The target is the bacterial 50S ribosomal protein L30: MELRRGRRRRVASKKLKLQLTRSLIGLSPKQEATVRALGLRHINQVVVHEDTATIRGMIAKVPHVLRVNHEA

The starting binder is an antibody Fv: VH: EVQLLESGGGLVQPGGSLRLSCAASGFTFEDHEMNWVRQAPGKGLEWVSSIDNDGGSTYYADSLKGRFTISRDNSKNTLYLQMNSLRAEDTAVYYCARQHVLSFGIWGQGTLVTVSS VL: QSVLTQPPSASGTPGQRVTISCTGTSSDVGDLDFVSWYQQLPGTAPKLLIYGSEFRPSGVPNRFSGSKSGTSASLAISGLRSEDFADYYCGTELPKSDTWVFGGGTRLEIK

The two are predicted to dock like this:
């Protein structure tokens, strides 16, 4: 059996689907700015981003108000 | 190729109205927050308005005093700016811009609006 | 009379480095976490150079860099070239209102 080097060859660029699941009330000013930078303005809004280190870093700052799904 | 193409500019008298359009192509329009930015001749950039990707939230520069309305039709990949009660100081090139991470990453070439008697 | 202040002009010689400042003049601008920089060549639409105060979009040369400190952000251009003659604008969202402002612009001349 010949294994692809799939661990080192990623599938074509993935996208991240983000949903704002909670109110921004109680977030620090920097956390709120991060949510706005992701393009989220209201609860249940959904946005799509390229899966990049910059986007992942922003998600990591506010994981408790987001639902994150990968899209192929 | 990602493109934004503005239209609807022209000469209008003070107090008049115009509707600007921005046709988007080459990307999934409904995934992106969109903006209007204007530039008076020989002057700097001035943000006008924004609308989120699904149209649920809109924002306006305070200087507009409720005279302009941003909207979008995601089924037609088109952004709009309805401009009412136009004044001489509204004379500018109006740019359509696609937003990414609190920045304007893709711009159209602009459409000129001239408000003059 | 922008809430973001830029010098109206800057100059440099080919191969050198220049910095352009963008300073918040009001508490409304916050701590400048998400400044963006734009290049406008004569007769053209603006082009994004820097977002998030320090990140370059794909296709922007690494001789363009952004930083911030306190209430000020900076665009640095190293290895200056004649094609860098342009107007440069900073921009930011005002966090309380979700509205936007631009600096007044800086005309960069290459001598």
């Amino acid at each position: 059996m010949e294994l692809r080097r799939g661990r080192r060859r990623r599938v074509a660029s993935k996208k991240l689907k983000l949903q704002l699941t909670r109110s921004l009330i109680g977030l620090s000013p920097k956390q709120e700015a991060t949510v706005r930078a992701l393009g989220l303005r209201h609860i249940n809004q959904v946005v799509v981003h390229e899966d990049t280190a910059t986007i992942r870093g922003m998600i990591a700052k506010v994981p408790h108000v987001l639902r994150v799904n990968h899209e192929a | 190729e990602v493109q934004l193409l503005e239209s609807g500019g022209g000469l209008v008298q003070p107090g008049g109205s115009l509707r600007l359009s921005c046709a988007a192509s080459g990307f999934t329009f409904e995934d992106h927050e969109m903006n209007w930015v204007r530039q008076a001749p020989g002057k700097g950039l001035e943000w006008v308005s924004s609308i989120d990707n699904d149209g649920g939230s809109t924002y306006y520069a305070d200087s507009l005093k409720g005279r302009f309305t941003i909207s979008r039709d995601n089924s037609k990949n088109t952004l709009y700016l309805q401009m009412n009660s136009l004044r001489a100081e509204d004379t500018a090139v109006y740019y359509c811009a696609r937003q990414h991470v609190l920045s304007f990453g893709i711009w159209g070439q602009g459409t000129l609006v001239t408000v003059s008697s | 009379q922008s809430v973001l202040t830029q010098p109206p002009s800057a100059s440099g010689t080919p191969g050198q480095r220049v910095t352009i400042s963008c300073t918040g003049t009001s508490s409304d601008v916050g701590d400048l976490d998400f400044v963006s920089w734009y290049q406008q060549l004569p007769g053209t639409a603006p082009k994004l150079l820097i977002y998030g105060s320090e990140f370059r979009p794909s296709g922007v040369p690494n001789r363009f860099s952004g930083s911030k400190s306190g209430t000020s952000a900076s665009l640095a251009i190293s290895g200056l070239r004649s094609e860098d003659f342009a107007d440069y604008y900073c921009g930011t969202e005002l966090p309380k209102s979700d509205t936007w402002v631009f600096g007044g612009g800086t005309r960069l001349e290459i001598k």

Numbering runs sequentially along each chain, rather than following an antibody scheme. Binder residues are marked VH or VL, and unmarked residues belong to the target. All the structures and outcomes here are computed, and none has been checked by experiment.

The site spans a helix carrying K30, A33, R36 and A37, a loop with R41 and H42, a strand from Q45 to H49, and a second helix with M58. In the starting model, acidic side chains meet its positive charges: VL D31 and VL D33 pair with K30, VL D98 with R36, VH E33 with R41, and VL E93 with both arginines. VL F34, VH V101 and VH L102 make nonpolar contacts with the helices. VH D52 and VH N53 form hydrogen bonds along the loop and strand, and VH D31 rests against V48.

Introducing VH L102→V is predicted to lower binding sharply. The leucine, in CDR-H3, lies against R36 and A37, and with valine the model finds no convincing way to dock the antibody. Valine is just as nonpolar in character, but it is shorter and branches closer to the backbone, so it probably cannot fill the same space against the helix. The leucine stays.

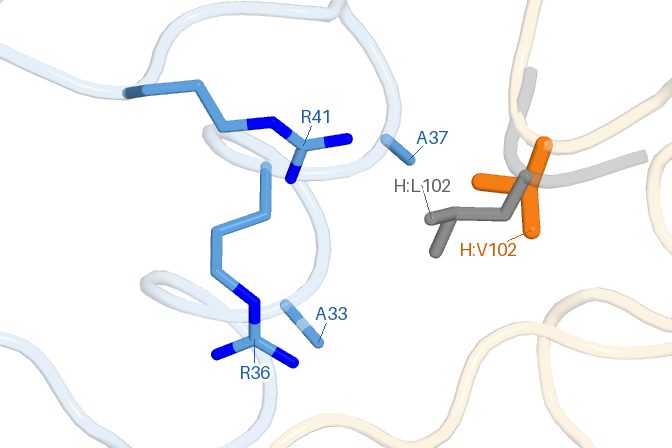
VH L102→V beside A33, R36, A37 and R41, with the old side chain in gray, the new one in orange and the target's residues in blue. Only one of the repeated predictions is pictured each time, with dashes for its possible hydrogen bonds; some don't hold up in repeat predictions, and the text doesn't count them.

The computed outcome of VH D52→Y is a large loss of binding. This CDR-H2 aspartate forms a hydrogen bond with H42, and the tyrosine mutant has no reliable docked structure. A bulky ring may simply not fit where a small, charged hydrogen-bond acceptor sat, so the aspartate is kept.

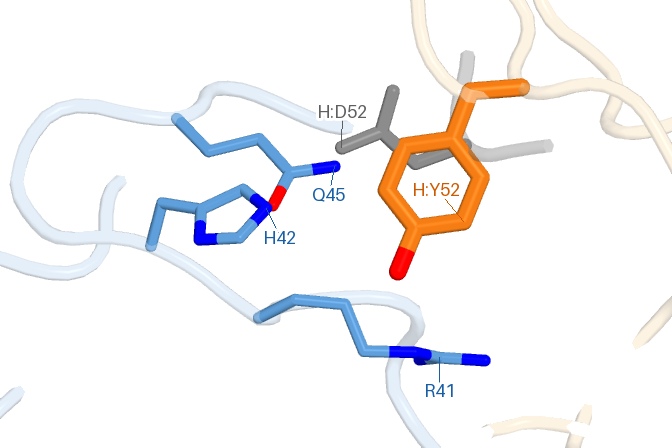
VH D52→Y with the target's R41, H42 and Q45.

The model says VH H100→T leaves the interface about as strong as before. The CDR-H3 histidine only grazes H49, and threonine makes no lasting contact. Next door, VH V101 gains a backbone-to-backbone hydrogen bond with A37, but that brings no net benefit, and the change is not carried forward.

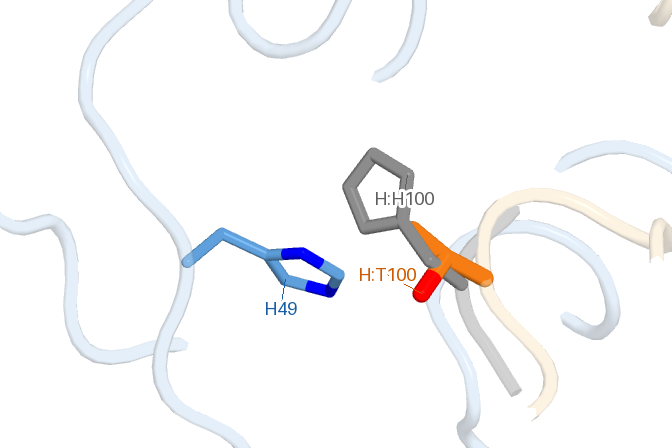
VH H100→T near the target's H49.

For VL D31→E + VL F34→E, the forecast is much looser binding than the starting design. Both sit in CDR-L1, where the aspartate pairs with K30 and the phenylalanine covers A33 and A37. The double mutant cannot be placed with confidence. Putting a charge against two alanines looks costly, even on a basic target, but lengthening the acid that meets K30 could also contribute. Both changes are dropped.

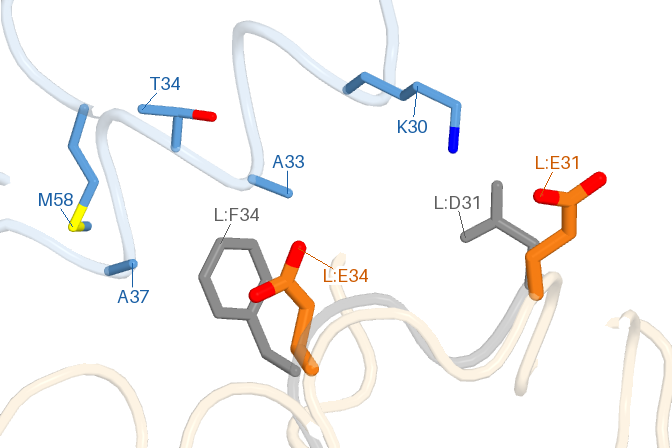
VL D31→E + VL F34→E laid onto the earlier design's pose, with K30, A33, T34, A37 and M58.

Introducing VH G56→R is expected to raise binding. Glycine at this CDR-H2 position hardly reaches H42, whereas arginine lies against it. Adding a positive charge to face a basic protein may seem odd, but arginine's long chain and flat end offer a good surface for a histidine ring, which probably explains the gain. This becomes the best design so far.

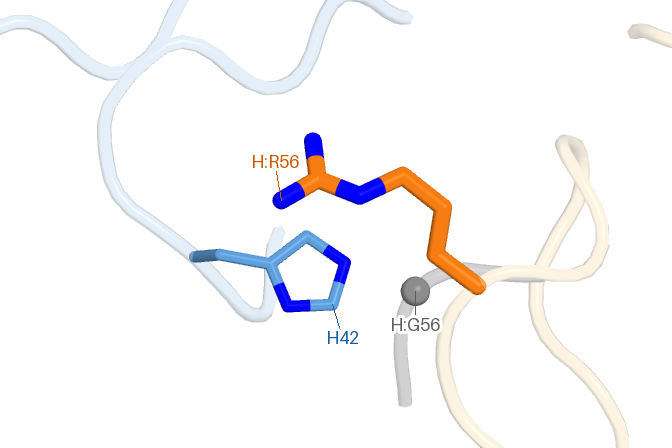
VH G56→R next to the target's H42.

The predicted outcome of VL F34→L is a loss of binding. The ring covers A33, T34 and A37 in the best design so far, while leucine meets R36 and A37, and the antibody shifts its position. VH D31 picks up contacts with K17 and V46, including a salt bridge to the lysine. However, VH D52 and VH R56 lose their hold on H42, and VH N53 loses its hydrogen bond to Q45. The ring seems to help seat the whole antibody, and it is retained.

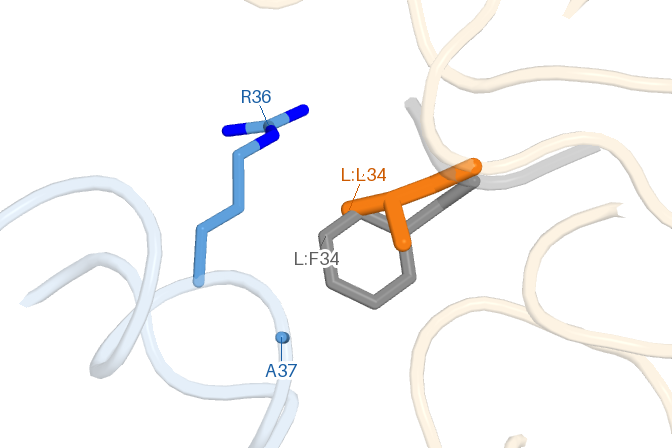
VL F34→L with R36 and A37, the old binder laid onto the new pose.

The model says VH G105→L + VL E93→D strengthens the interface. VH position 105, in CDR-H3, has no persistent target contact with either residue. In CDR-L3, the shorter acid keeps the salt bridge to R36 but no longer packs against it. Elsewhere, VL F55 settles against T54. Leucine might steady the loop, or aspartate might suit the spacing better, but the gain cannot be assigned to either alone. Both go into the best design so far.

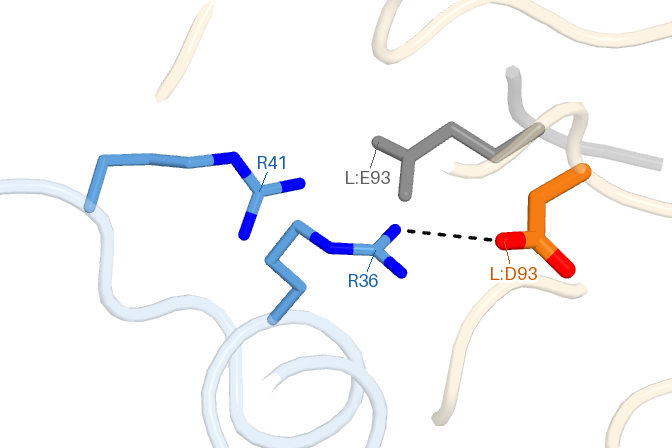
VL E93→D with the target's R36 and R41.

With VH S57→F, binding is probably looser than in the best design so far, according to the model. This CDR-H2 serine forms a hydrogen bond with H42. Phenylalanine still touches the histidine but has no hydroxyl to offer, and its packing apparently does not repay the lost bond. Serine stays.

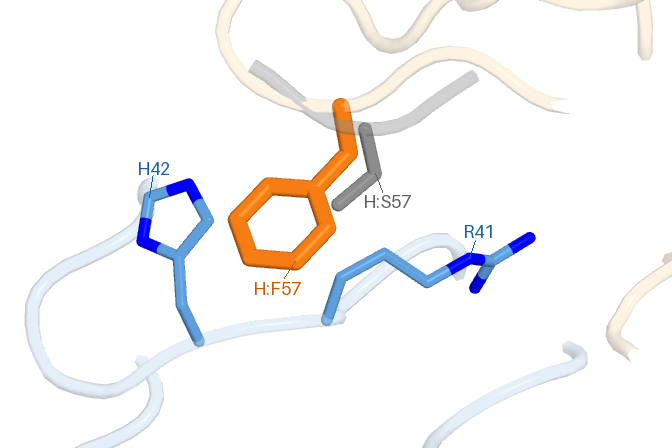
VH S57→F beside the target's R41 and H42.

Introducing VH E30→D should leave predicted binding intact. Neither acid at this CDR-H1 position stays in touch with the target, and the charge is the same. VL D98 gains some packing against R36, with no clear effect overall, so the change is set aside.

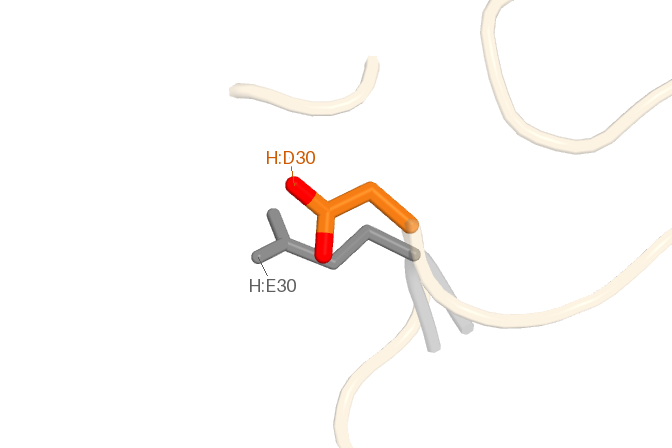
VH E30→D, with no target residue close enough to be drawn.

The modelled outcome of VL P95→E is a loss of binding. The CDR-L3 proline brushes R36, and glutamate brushes P29 instead, forming no salt bridge. Such faint contacts do not explain the result, though an unpaired charge or an altered loop shape might. The proline is kept.

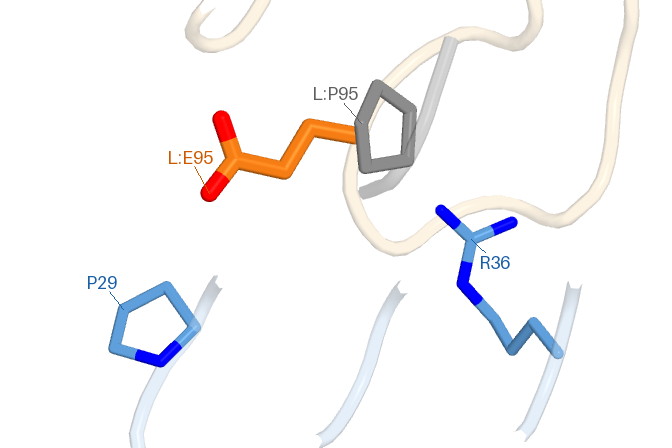
VL P95→E with the target's P29 and R36.

The model says VL F34→M greatly weakens the interface. Methionine keeps the contact with A37 but gives up A33. As with leucine, being hydrophobic is not enough. Alanines leave a shallow surface on a helix, and a broad, rigid ring probably covers it better than a narrow, flexible chain. Phenylalanine remains.

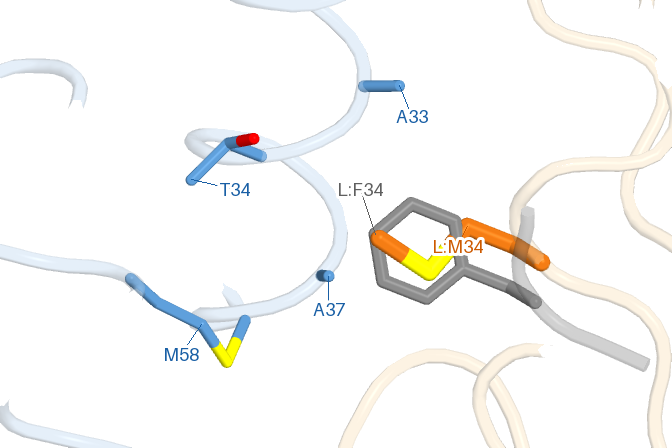
VL F34→M against A33, T34, A37 and M58.

For VL Y51→R, the prediction is far looser binding than the best design so far. This framework tyrosine sits at the edge of T54, while arginine finds no stable partner. VL F55 also loses its contact with T54, and even the removal of an unfavorable close approach between VL K68 and K30 does not compensate. The tyrosine may support its neighbors more than its own light contact suggests, so it stays.

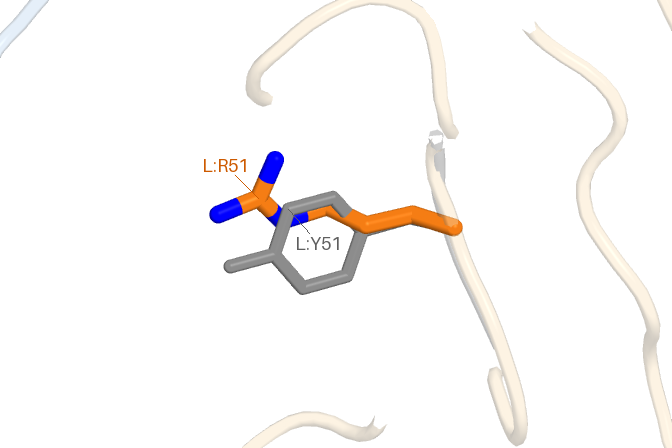
VL Y51→R, with the old binder laid onto the new pose and no target residue close enough to be drawn.

Introducing VH H100→F is predicted to leave binding much as it is. Histidine skims H49 and I55, and phenylalanine skims only I55. Together with the threonine mutant, this suggests a tolerant position that contributes little directly. The design keeps its histidine.

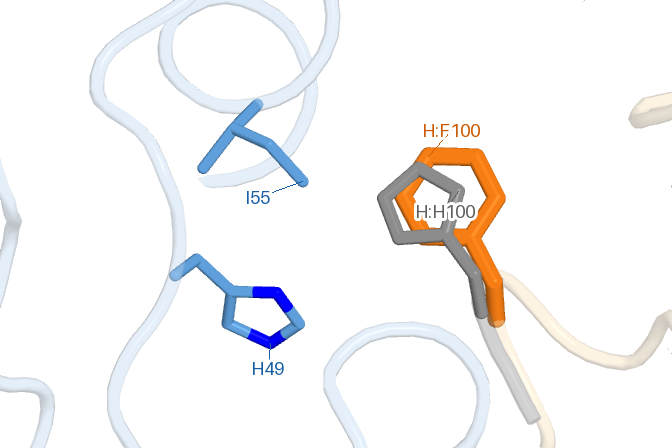
VH H100→F near the target's H49 and I55.

The computed outcome of VH D54→N + VL Y51→P is a severe loss of binding. The CDR-H2 aspartate lightly touches Q45, as the tyrosine does T54, and without them no dependable complex emerges. Proline removes the ring and could distort the framework strand, making it a plausible cause. Still, the lost charge at VH position 54 is not tested separately. Neither change is kept.

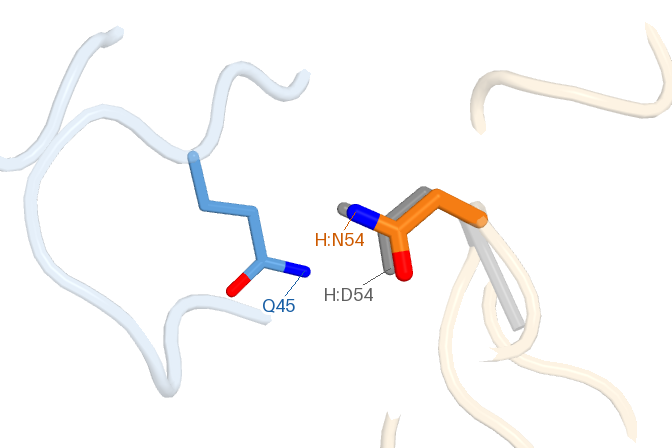
VH D54→N laid onto the earlier design's pose, with the target's Q45.

The model says VH D31→Y strengthens the interface. In CDR-H1, aspartate touches only V48. Tyrosine spreads across K17, V46, V47 and V48, and its backbone forms a hydrogen bond with the backbone of V48. VH Y59 also gains packing and a hydrogen bond with R41. Valines and the hydrocarbon stem of a lysine make a largely nonpolar surface, which likely suits a ring better than a small acid. This is now the best design so far.

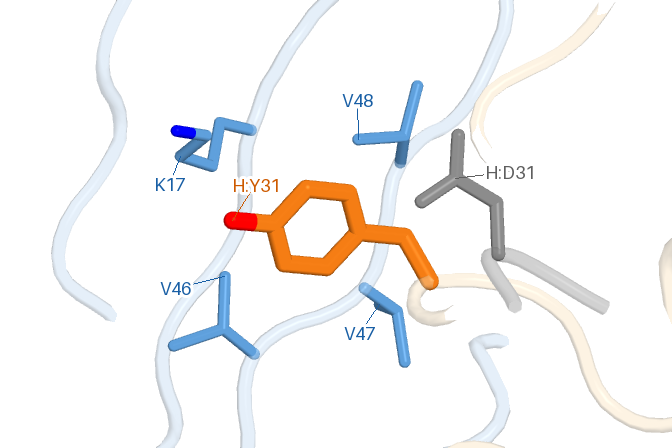
VH D31→Y with the target's K17, V46, V47 and V48.

With VH G55→A + VL P95→L, predicted binding is probably indistinguishable from the best design so far. Neither new side chain holds a target contact. VH D52 and VL D98 gain salt bridges to R41, while VH D52 loses a hydrogen bond to Q45, with no net advantage. Proline is apparently not essential at VL position 95, at least in this pairing, but neither change is adopted.

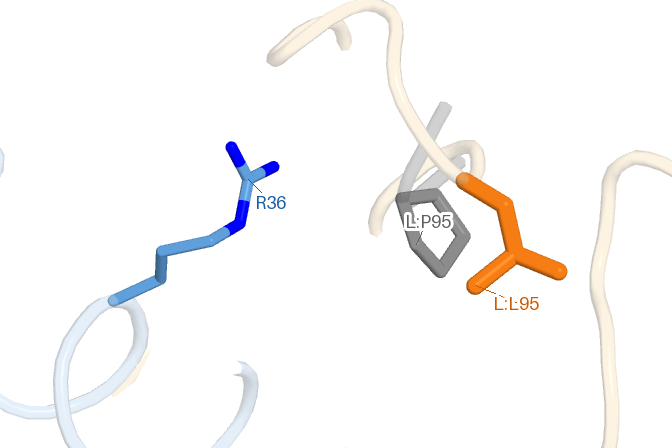
VL P95→L near the target's R36.

Introducing VH L105→D is expected to lower binding. Neither residue has a steady contact with the target, yet the effects spread. VH Y31 loses its packing on K17 and its backbone bond to V48, and VL Y51 comes away from T54, although VL D98 gains a salt bridge to R41. A charge here may disturb how CDR-H3 sits between the two domains. The leucine is retained.

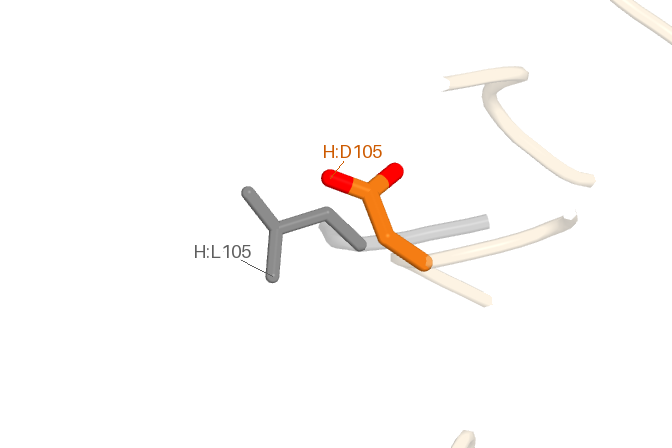
VH L105→D, with no target residue close enough to be drawn.

The best design overall carries VH D31→Y + VH G56→R + VH G105→L + VL E93→D. It is predicted to bind far better than the starting antibody, and its interface is modelled with confidence.

Its sequence is: VH: EVQLLESGGGLVQPGGSLRLSCAASGFTFEYHEMNWVRQAPGKGLEWVSSIDNDGRSTYYADSLKGRFTISRDNSKNTLYLQMNSLRAEDTAVYYCARQHVLSFLIWGQGTLVTVSS VL: QSVLTQPPSASGTPGQRVTISCTGTSSDVGDLDFVSWYQQLPGTAPKLLIYGSEFRPSGVPNRFSGSKSGTSASLAISGLRSEDFADYYCGTDLPKSDTWVFGGGTRLEIK

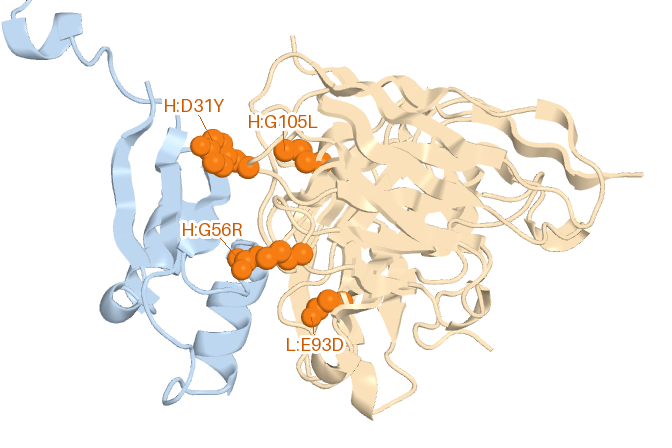
The whole final complex, with the target in pale blue, the binder in pale orange and the side chains that differ from the start as orange spheres.

On this target, the predictions favor well-fitted nonpolar side chains alongside acids that have a definite partner. The helix around A33 and A37 prefers phenylalanine at VL 34 and leucine at VH 102, while the valine-rich strand prefers tyrosine at VH 31. VH V101 covers M58, and VL Y51 and VL F55 meet T54. The favored design pairs K30 with VL D31 and VL D33, R36 with VL D98, and R41 with VH E33, helped by VH Y59. Around H42 and Q45, it uses small hydrogen-bonding residues (VH D52, VH N53 and VH S57), with VH R56 lying against the histidine.

The predictions argue against bulky rings at VH 52 or VH 57, shortening VH L102 to valine, and giving up the rings at VL 34 or VL 51. They also discourage adding acids merely because the target is basic, as at VL 95 or VH 105, where leucine is preferred even without touching the target. VH 30 and VH 100 tolerate the replacements tried, but offer no predicted gain.